Client: My target comes from Companilactobacillus: the fructose-specific PTS transporter subunit IIABC.

Its sequence is: MGVINMSVWQNLKNAFMSPKSSDKQKQVVIVTNDENVPGQKRVDEMSDLTQVFQVENIAMDVVADSRAAALKYLAEFAQKLFPGLDQETLYGKYLLRERQATTELGAGVAIPHVQDSSINQLTMLVVKLKKPIKWTKNEEVNVLISFLIPDPERNYQHLAYFSTIARLLMQKNFVHKLSKAKNNEQIFDLFK

The starting minibinder is: MSEVEIAYEKFSAAVREFNRVRREIRRNGGDPELRRRLREADLEALIAAGDYIKAAVKRAQEEQ

A model of the two together, with the target as the first chain:
Amino acid sequence: MGVINMSVWQNLKNAFMSPKSSDKQKQVVIVTNDENVPGQKRVDEMSDLTQVFQVENIAMDVVADSRAAALKYLAEFAQKLFPGLDQETLYGKYLLRERQATTELGAGVAIPHVQDSSINQLTMLVVKLKKPIKWTKNEEVNVLISFLIPDPERNYQHLAYFSTIARLLMQKNFVHKLSKAKNNEQIFDLFK
Amino acid sequence: MSEVEIAYEKFSAAVREFNRVRREIRRNGGDPELRRRLREADLEALIAAGDYIKAAVKRAQEEQ
């Protein structure tokens, strides 16, 4: 696979040339043939979340009384893990992102995320709140899956991980197991 | 098409646009307008990803 001057377009044509027709998965794939972009070649397999996630990225029994408090906690947690980050900047960006479109996903889960030039590597955080909190008018959240995303010029892999989260959340009982997990290792094992 | 398939098609289209802009920046350098477009396309892709995940969760709950 040398350097491809031609582009992603040639990879799309190659994938198209050998389709096996009737799978619903086939219609979902198209996006991903940018230079080892995992999505296209990983529609039938999941990205390895351990590349962006370790046990210390998990916080259990977190007390937050509101969405804003939960987002503030995420920013503080991020700075604790990466002291070069500025928690006030991240908190502002978490709030702004949520105002653009809610990150609530149903089933007690939200996926708040931030992009900032100070973030040097794509990182996933998982926070389990001690009690569910209102996230939108009609939905409560008790689990946050959050991504810290570098500048888009430096990182285009984050979207494949979002697809992997979708596939995990579709698994029977995954959300229930998240809810019942008692420690960081149990959470980590669900995403592994 | 199901709700999940519609949401995934929107997500796929948004990622394709994000990658198109990224390739343009690589090829021709990133002037301020292209960089602004990249950030917009990225946000659109992230929003579409959330919509896809939400649709997937809803289908999983209904299939139980």
């Amino acid at each position: 696979m040398g350097v491809i001057n031609m582009s992603v377009w040639q990879n799309l044509k190659n994938a198209f040339m050998s389709p096996k027709s009737s799978d619903k998965q086939k219609q979902v794939v198209i996006v991903t043939n940018d230079e080892n972009v995992p999505g296209q070649k990983r529609v039938d397999e999941m990205s390895d979340l351990t590349q962006v996630f370790q046990v210390e990225n998990i916080a259990m029994d977190v007390v937050a009384d509101s969405r804003a408090a939960a987002l503030k906690y995420l920013a503080e947690f991020a700075q604790k893990l990466f002291p070069g980050l500025d928690q006030e900047t991240l908190y502002g960006k978490y709030l702004l992102r949520e105002r653009q479109a809610t990150t609530e996903l149903g089933a007690g889960v939200a996926i708040p995320h931030v992009q900032d030039s100070s973030i040097n590597q794509l990182t996933m955080l998982v926070v389990k709140l001690k009690k569910p909190i209102k996230w939108t008018k009609n939905e409560e959240v008790n689990v946050l899956i959050s991504f810290l995303i570098p500048d888009p010029e430096r990182n285009y892999q984050h979207l494949a991980y979002f697809s992997t989260i979708a596939r995990l959340l579709m698994q029977k009982n995954f959300v229930h197991k998240l809810s019942k997990a008692k420690n960081n290792e149990q959470i980590f094992d669900l995403f592994k | 098409m199901s709700e999940v398939e519609i949401a995934y098609e929107k997500f796929s289209a948004a990622v394709r646009e994000f990658n198109r802009v990224r390739r343009e920046i690589r090829r021709n350098g990133g002037d301020p307008e292209l960089r602004r477009r990249l950030r917009e396309a990225d946000l659109e892709a992230l929003i579409a990803a959330g919509d896809y995940i939400k649709a997937a969760v809803k289908r999983a709950q209904e299939e139980q």

Where does it sit?

Consultant: Its two helices cover a hydrophobic stretch around target Leu159, Phe162 and Ala166, bordered by polar Gln115, Glu153 and His158. All structures and binding effects here are computed predictions, not laboratory measurements. Each variant mutates the parent, meaning the best binder design so far.

Client: What happens with Glu5Leu, Phe18Val and Ile53Val?

Consultant: That variant is a much poorer predicted binder. Shrinking Phe18 loses target Pro152 and Leu159, Val53 no longer reaches target Phe162, and Leu5 only grazes target Lys13. The binder shifts, perhaps because its hydrophobic face is less well filled.

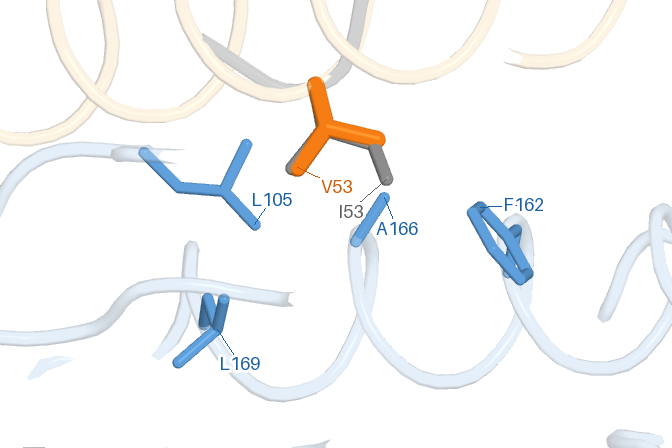
Ile53Val near target Leu105, Phe162 and Ala166, with the old side chain gray, the new one orange and target residues blue. Throughout, dashed lines are the polar contacts of just the one model drawn; the description keeps to bonds found in a majority of the models.

Client: And Arg23Ala, Asp42Ala and Ile47Val?

Consultant: They give a far poorer predicted binder, with no reliable placement. Alanine cannot reproduce Arg23's salt bridge to target Asp34 or Asp42's hydrogen bonds to target Gln115 and His158. Valine also shortens the side chain that meets target Ala101. Any of these could matter.

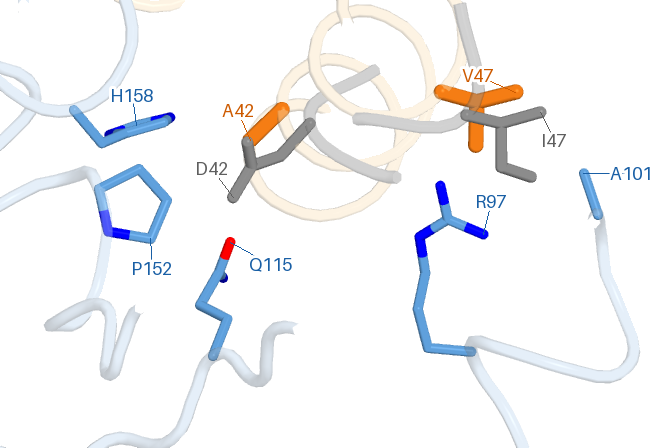
Asp42Ala and Ile47Val with target Ala101, Gln115 and His158.

Client: What about Arg22Phe with Arg27Ser?

Consultant: This is a better predicted binder and becomes the parent. Where Arg22 rests only against target Tyr156, phenylalanine also reaches target Val37 and Glu153. Position 27 has no stable contact either way, so the ring's broader packing is the likelier cause, though the mutations come together.

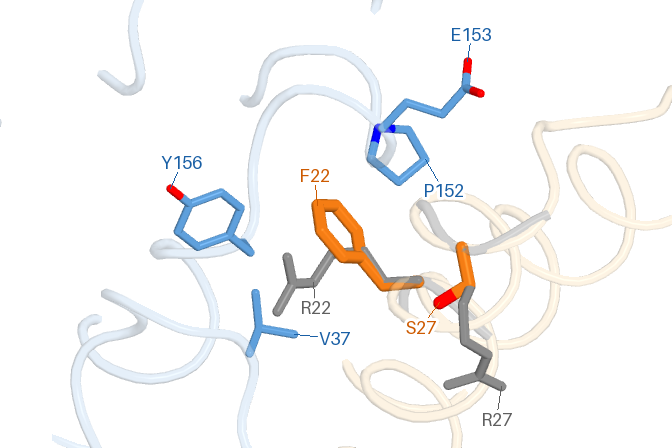
Arg22Phe and Arg27Ser, with target Val37, Glu153 and Tyr156.

Client: On that parent, Met1Phe and Phe11Tyr?

Consultant: The result is a much poorer predicted binder. Position 1 leaves target Trp9, while Tyr11 keeps target Leu159 but loses Val43 and Ser163. The added hydroxyl may fit badly here, and the binder moves.

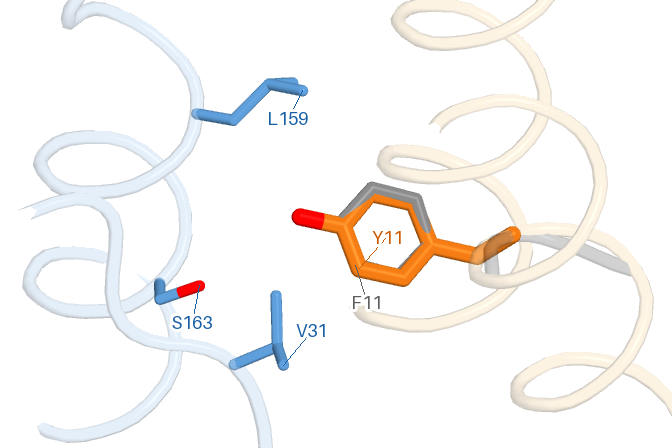
Phe11Tyr beside target Val31, Leu159 and Ser163.

Client: How do Leu43His and Ala49Gly fare?

Consultant: They make a far poorer predicted binder. His43 trades leucine's packing against target Gln100 for a hydrogen bond, and Gly49 hardly reaches target Phe162. Glycine removes alanine's methyl group and may loosen the helix, which could explain the altered pose.

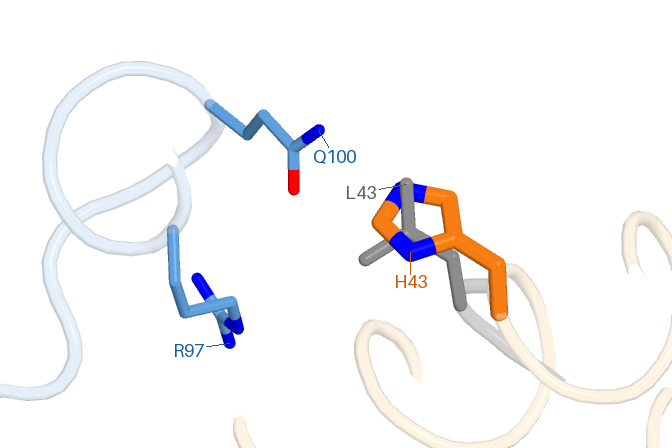
Leu43His beside target Arg97 and Gln100.

Client: Leu46Val, Ile47Arg and Ala49Arg?

Consultant: A much poorer predicted binder, whose position is uncertain. In the parent, Leu46 nestles among target His113, Ile149, His158, Leu159 and Phe162, with Ile47 on target Ala101 and Ala49 on Phe162. Valine probably underfills the pocket, while long, charged arginines seem ill suited to the close packing nearby.

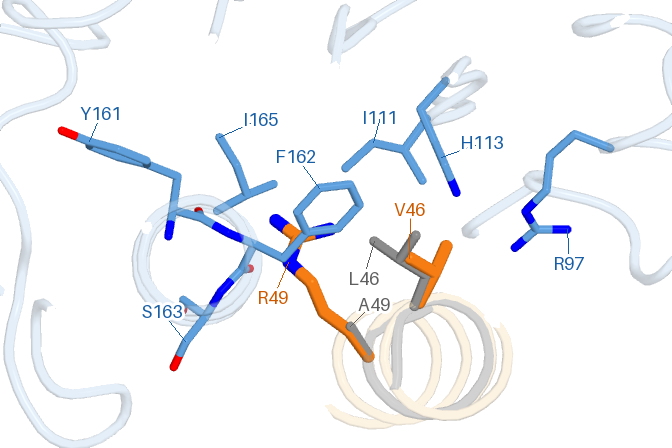
Leu46Val and Ala49Arg laid onto the parent's pose, near target His113 and Phe162.

Client: What do Val15Leu, Phe18Met and Ile25Asn do?

Consultant: The variant is a far poorer predicted binder. In a shifted pose, position 15 exchanges target Val43 and Leu159 for Trp9, Met18 loses target Pro152, and position 25 loses its faint touch on target Glu153. Flexible methionine may be a weak substitute for a flat ring.

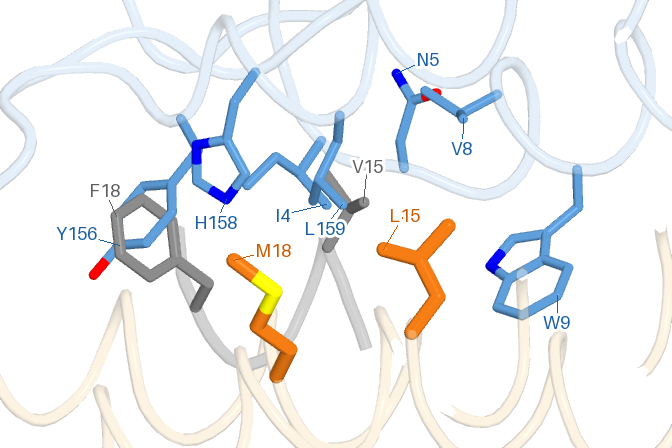
Phe18Met and Val15Leu with target Trp9, Tyr156 and Leu159.

Client: And Tyr52Leu with Ala56Leu?

Consultant: It is a comparable predicted binder, so the parent stays. Position 52 moves from target Ala166 to Trp9, and the larger Leu56 adds target Leu12 and Phe16 while keeping Met170. The binder resettles and Phe11 leaves target Val43, so gains and losses may cancel.

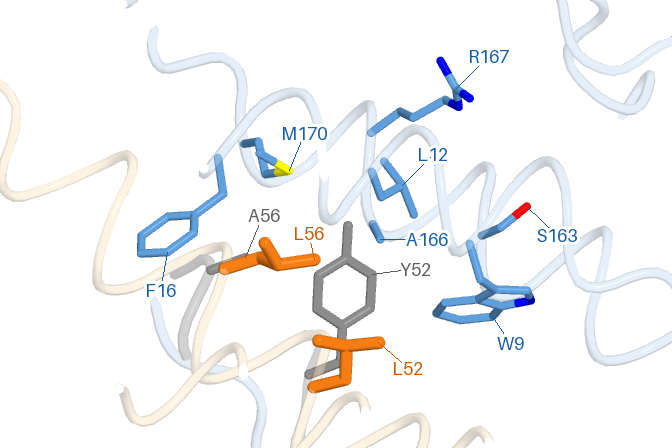
Ala56Leu and Tyr52Leu among target Trp9, Phe16, Ala166 and Met170.

Client: Asn19Val and Ile53Val?

Consultant: Together they yield a much poorer predicted binder. Val19 cannot keep asparagine's hydrogen bond to target Gln40, and meets target Trp9 instead of Val37 as the binder shifts. Val53 gives up target Phe162 and Ile165 for Leu169. Their effects cannot be separated.

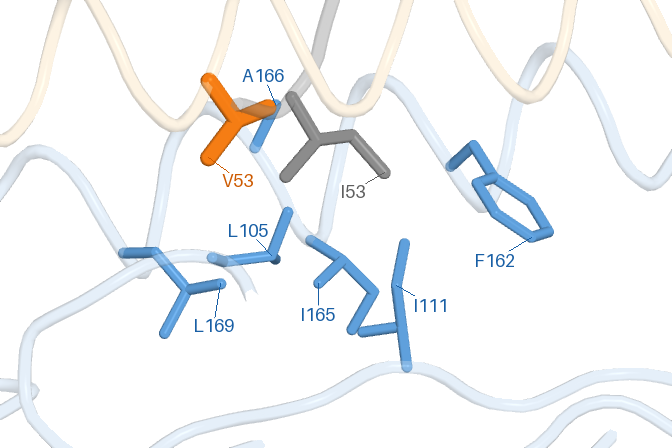
Ile53Val near target Phe162, Ile165 and Leu169.

Client: What about Arg35Asn, Leu46Val and Ala49Leu?

Consultant: That is a poorer predicted binder. Position 35 loses its salt bridge to target Glu153. Val46 retains only target Phe162 from the old pocket, turning toward Thr103 and Ile111. Leu49 adds target Ala166, apparently without making up the difference.

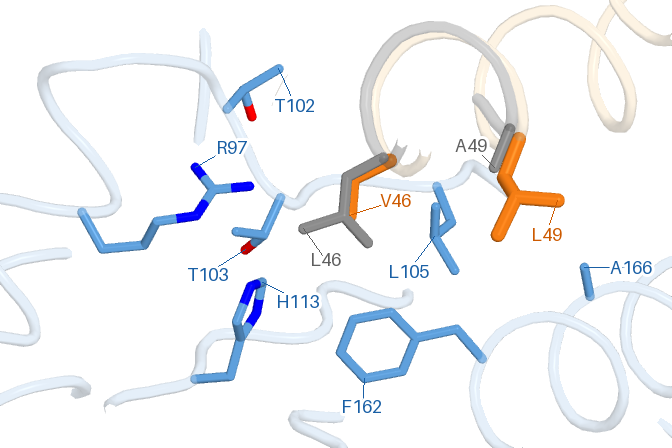
Leu46Val and Ala49Leu with target Thr103, Phe162 and Ala166.

Client: Phe18Ser, Leu46Gln and Gln64Arg?

Consultant: These produce a far poorer predicted binder. Ser18 and Gln46 hydrogen-bond to target Tyr156 and His113 respectively, but both lose target Leu159, suggesting that polar bonds cannot replace hydrophobic packing here. Arg64 puts positive charge beside target Lys172, whose backbone the parent's glutamine hydrogen-bonds.

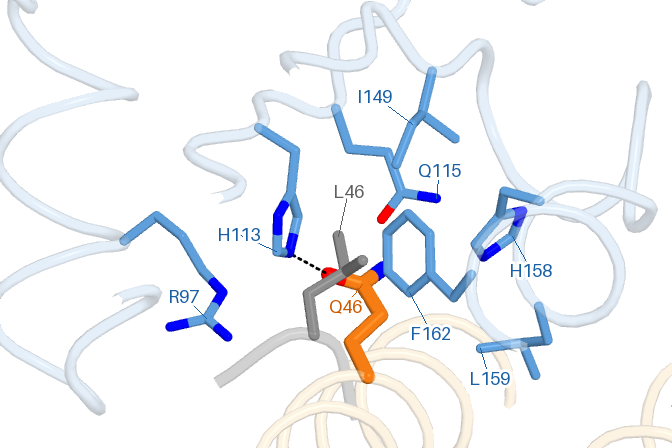
Leu46Gln among target His113, Ile149, Leu159 and Phe162.

Client: How about Arg35Asn, Val57Phe and Arg59Phe?

Consultant: It is a much poorer predicted binder. Phe57 adds target Leu105, Ala107 and Val175, and Phe59 settles against target Met170. However, Arg35's salt bridge to target Glu153 disappears and Ile47 leaves target Ala101. Since binder Arg39 takes over that bridge, the contacts don't readily explain so large a drop.

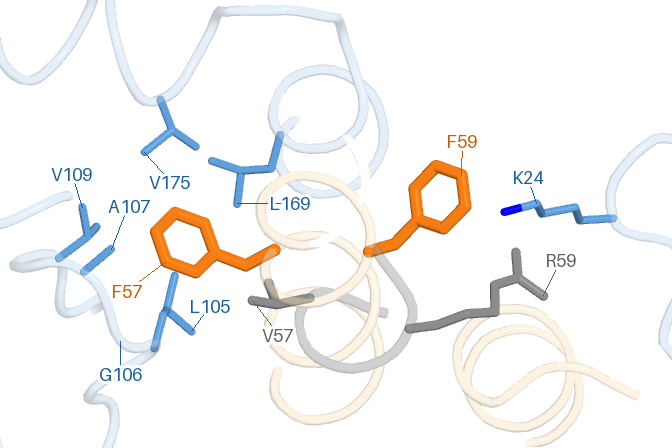
Val57Phe and Arg59Phe with target Leu105, Ala107, Leu169 and Val175.

Client: Val4Phe and Arg23Asn?

Consultant: The pair makes a far poorer predicted binder. Phe4 gains target Met170, but Asn23 loses arginine's hydrogen bonds to the backbone of target Asp34 and Glu35, and the pose changes. Asparagine is probably too short to reach that loop.

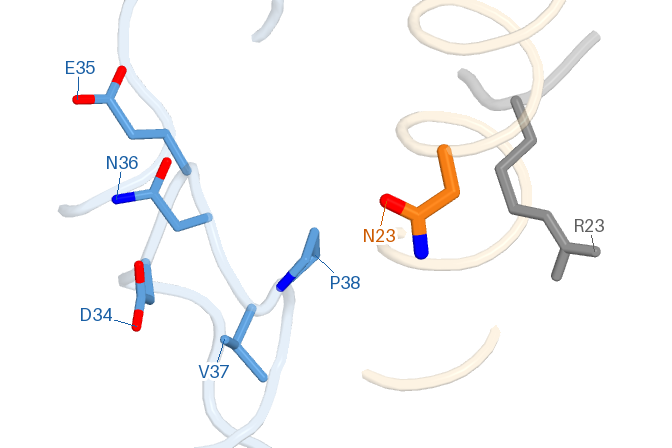
Arg23Asn with target Asp34, Glu35 and Val37.

Client: And Arg16Asp, Arg26Leu and Tyr52Leu?

Consultant: A poorer predicted binder results. Arg16's light contacts with target Asn33 and Glu35 vanish, as do Arg26's with target Pro38 and Tyr156. Leu52 again trades target Ala166 for Trp9. One possibility is that Asp16 is repelled by the acidic target loop.

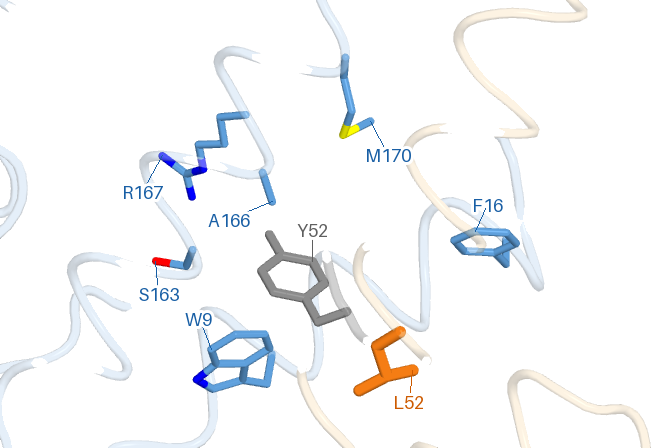
Tyr52Leu near target Trp9, Ala166 and Met170.

Client: What follows from Phe11Met, Arg23Lys and Lys54Met?

Consultant: You get a much poorer predicted binder. Position 11 abandons target Val43, Leu159 and Ser163 for Val31. Lys23 forms a salt bridge to target Asp34 in place of backbone hydrogen bonds, and Met54 cannot pair with target Glu104. Losing the ring may help displace the binder.

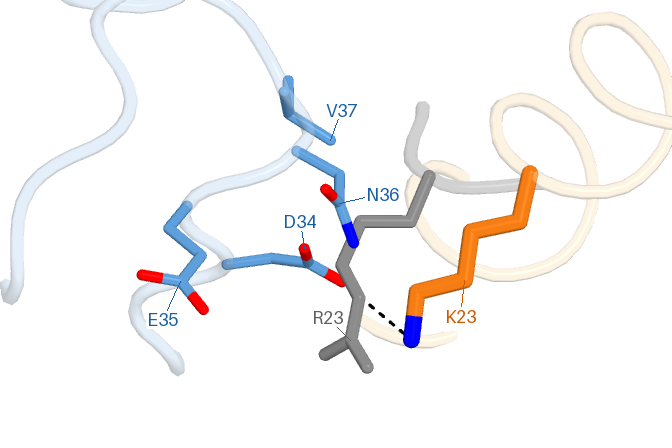
Arg23Lys beside target Asp34 and Glu35.

Client: Glu9Phe, Phe11Trp and Leu46Val?

Consultant: This variant is a far poorer predicted binder and cannot be placed with confidence. The parent's Glu9 lies against target Leu12, while Phe11 and Leu46 share target Leu159. Enlarging one of that pair and shrinking the other may spoil the fit.

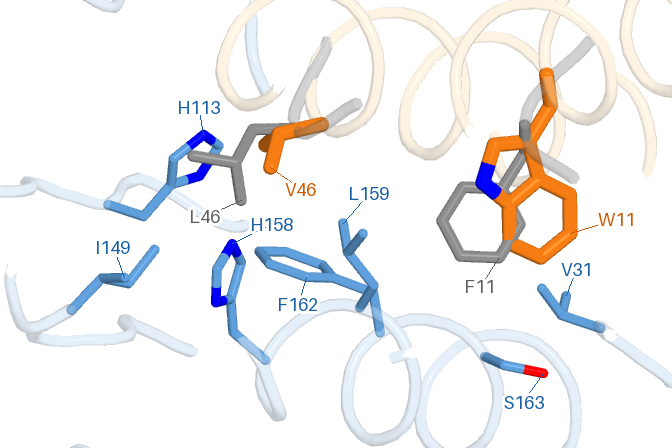
Leu46Val and Phe11Trp with target His113, Leu159 and Phe162.

Client: What about Glu9Leu, Ile53Ser and Glu63Gln?

Consultant: They give a better predicted binder, which becomes the parent. Position 9 moves from target Leu12 to Trp9 and Phe16, aromatic partners that plausibly suit leucine. Ser53 keeps target Leu105 and Ala166 but loses Phe162 and Ile165, and position 63, previously free, brushes target Lys172. Binder Lys54's salt bridge to target Glu104 also goes. No single mutation can take the credit.

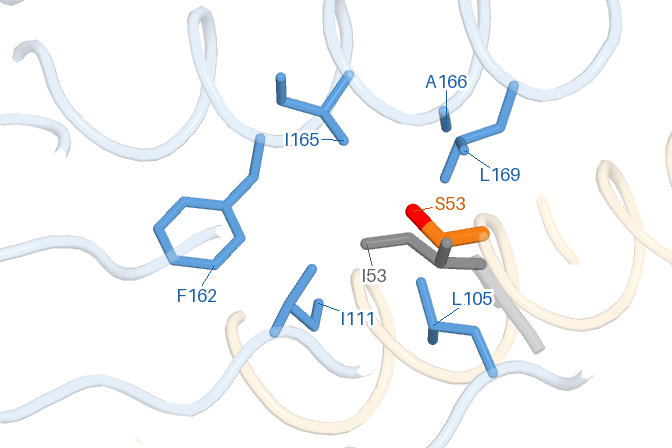
Ile53Ser near target Leu105, Phe162 and Ala166.

Client: From there, Arg23Leu, Tyr52Asn and Gln61Glu?

Consultant: That makes a much poorer predicted binder, without a dependable pose. In the parent, Tyr52 covers target Ala166 and Met170, whereas Arg23 only skims the loop around target Val37, and Gln61 grazes target Ala107. Small, polar asparagine may leave tyrosine's patch exposed, though the other mutations could contribute.

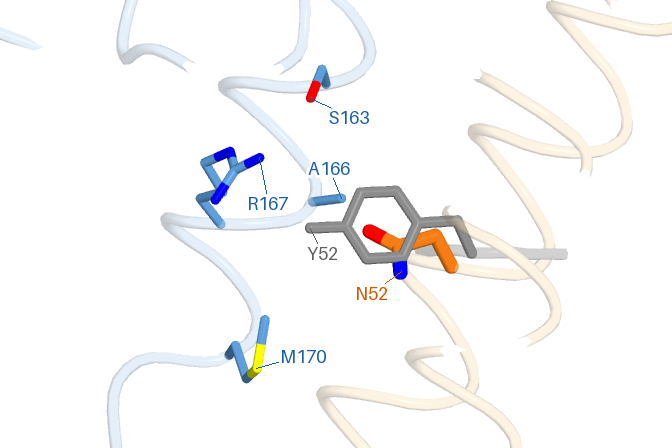
Tyr52Asn laid onto the parent's pose, near target Ala166 and Met170.

Client: Which design is best overall?

Consultant: The one carrying Glu9Leu, Arg22Phe, Arg27Ser, Ile53Ser and Glu63Gln. It is a far better predicted binder than the start, with a confidently modelled interface.

Its sequence is: MSEVEIAYLKFSAAVREFNRVFREIRSNGGDPELRRRLREADLEALIAAGDYSKAAVKRAQEQQ

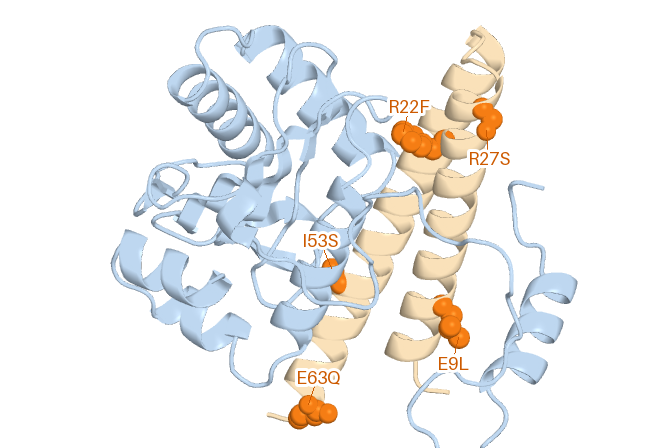
The final complex, with the target pale blue, the binder pale orange and side chains that differ from the start as orange spheres.

Client: So what does this target want from a binder?

Consultant: The predictions favor a closely fitted hydrophobic center: binder Phe11, Val15, Phe18 and Leu46 around target Leu159, with small Ala49 against target Phe162. Further out, they favor a ring at binder position 22 beside target Tyr156, leucine at 9 against target Trp9 and Phe16, and a bulky residue such as tyrosine at 52. Position 53 can be as small as serine.

At the polar rim, the best design keeps binder Asp42 hydrogen-bonded to target Gln115 and His158, Asn19 to target Gln40, and Arg35 paired with target Glu153.

Because the mutations come in groups, lessons about single positions are inferences. Still, the predictions argue against smaller or polar residues at binder positions 18 and 46, replacing Phe11 or Ala49, and sacrificing those rim interactions for extra hydrophobic contact.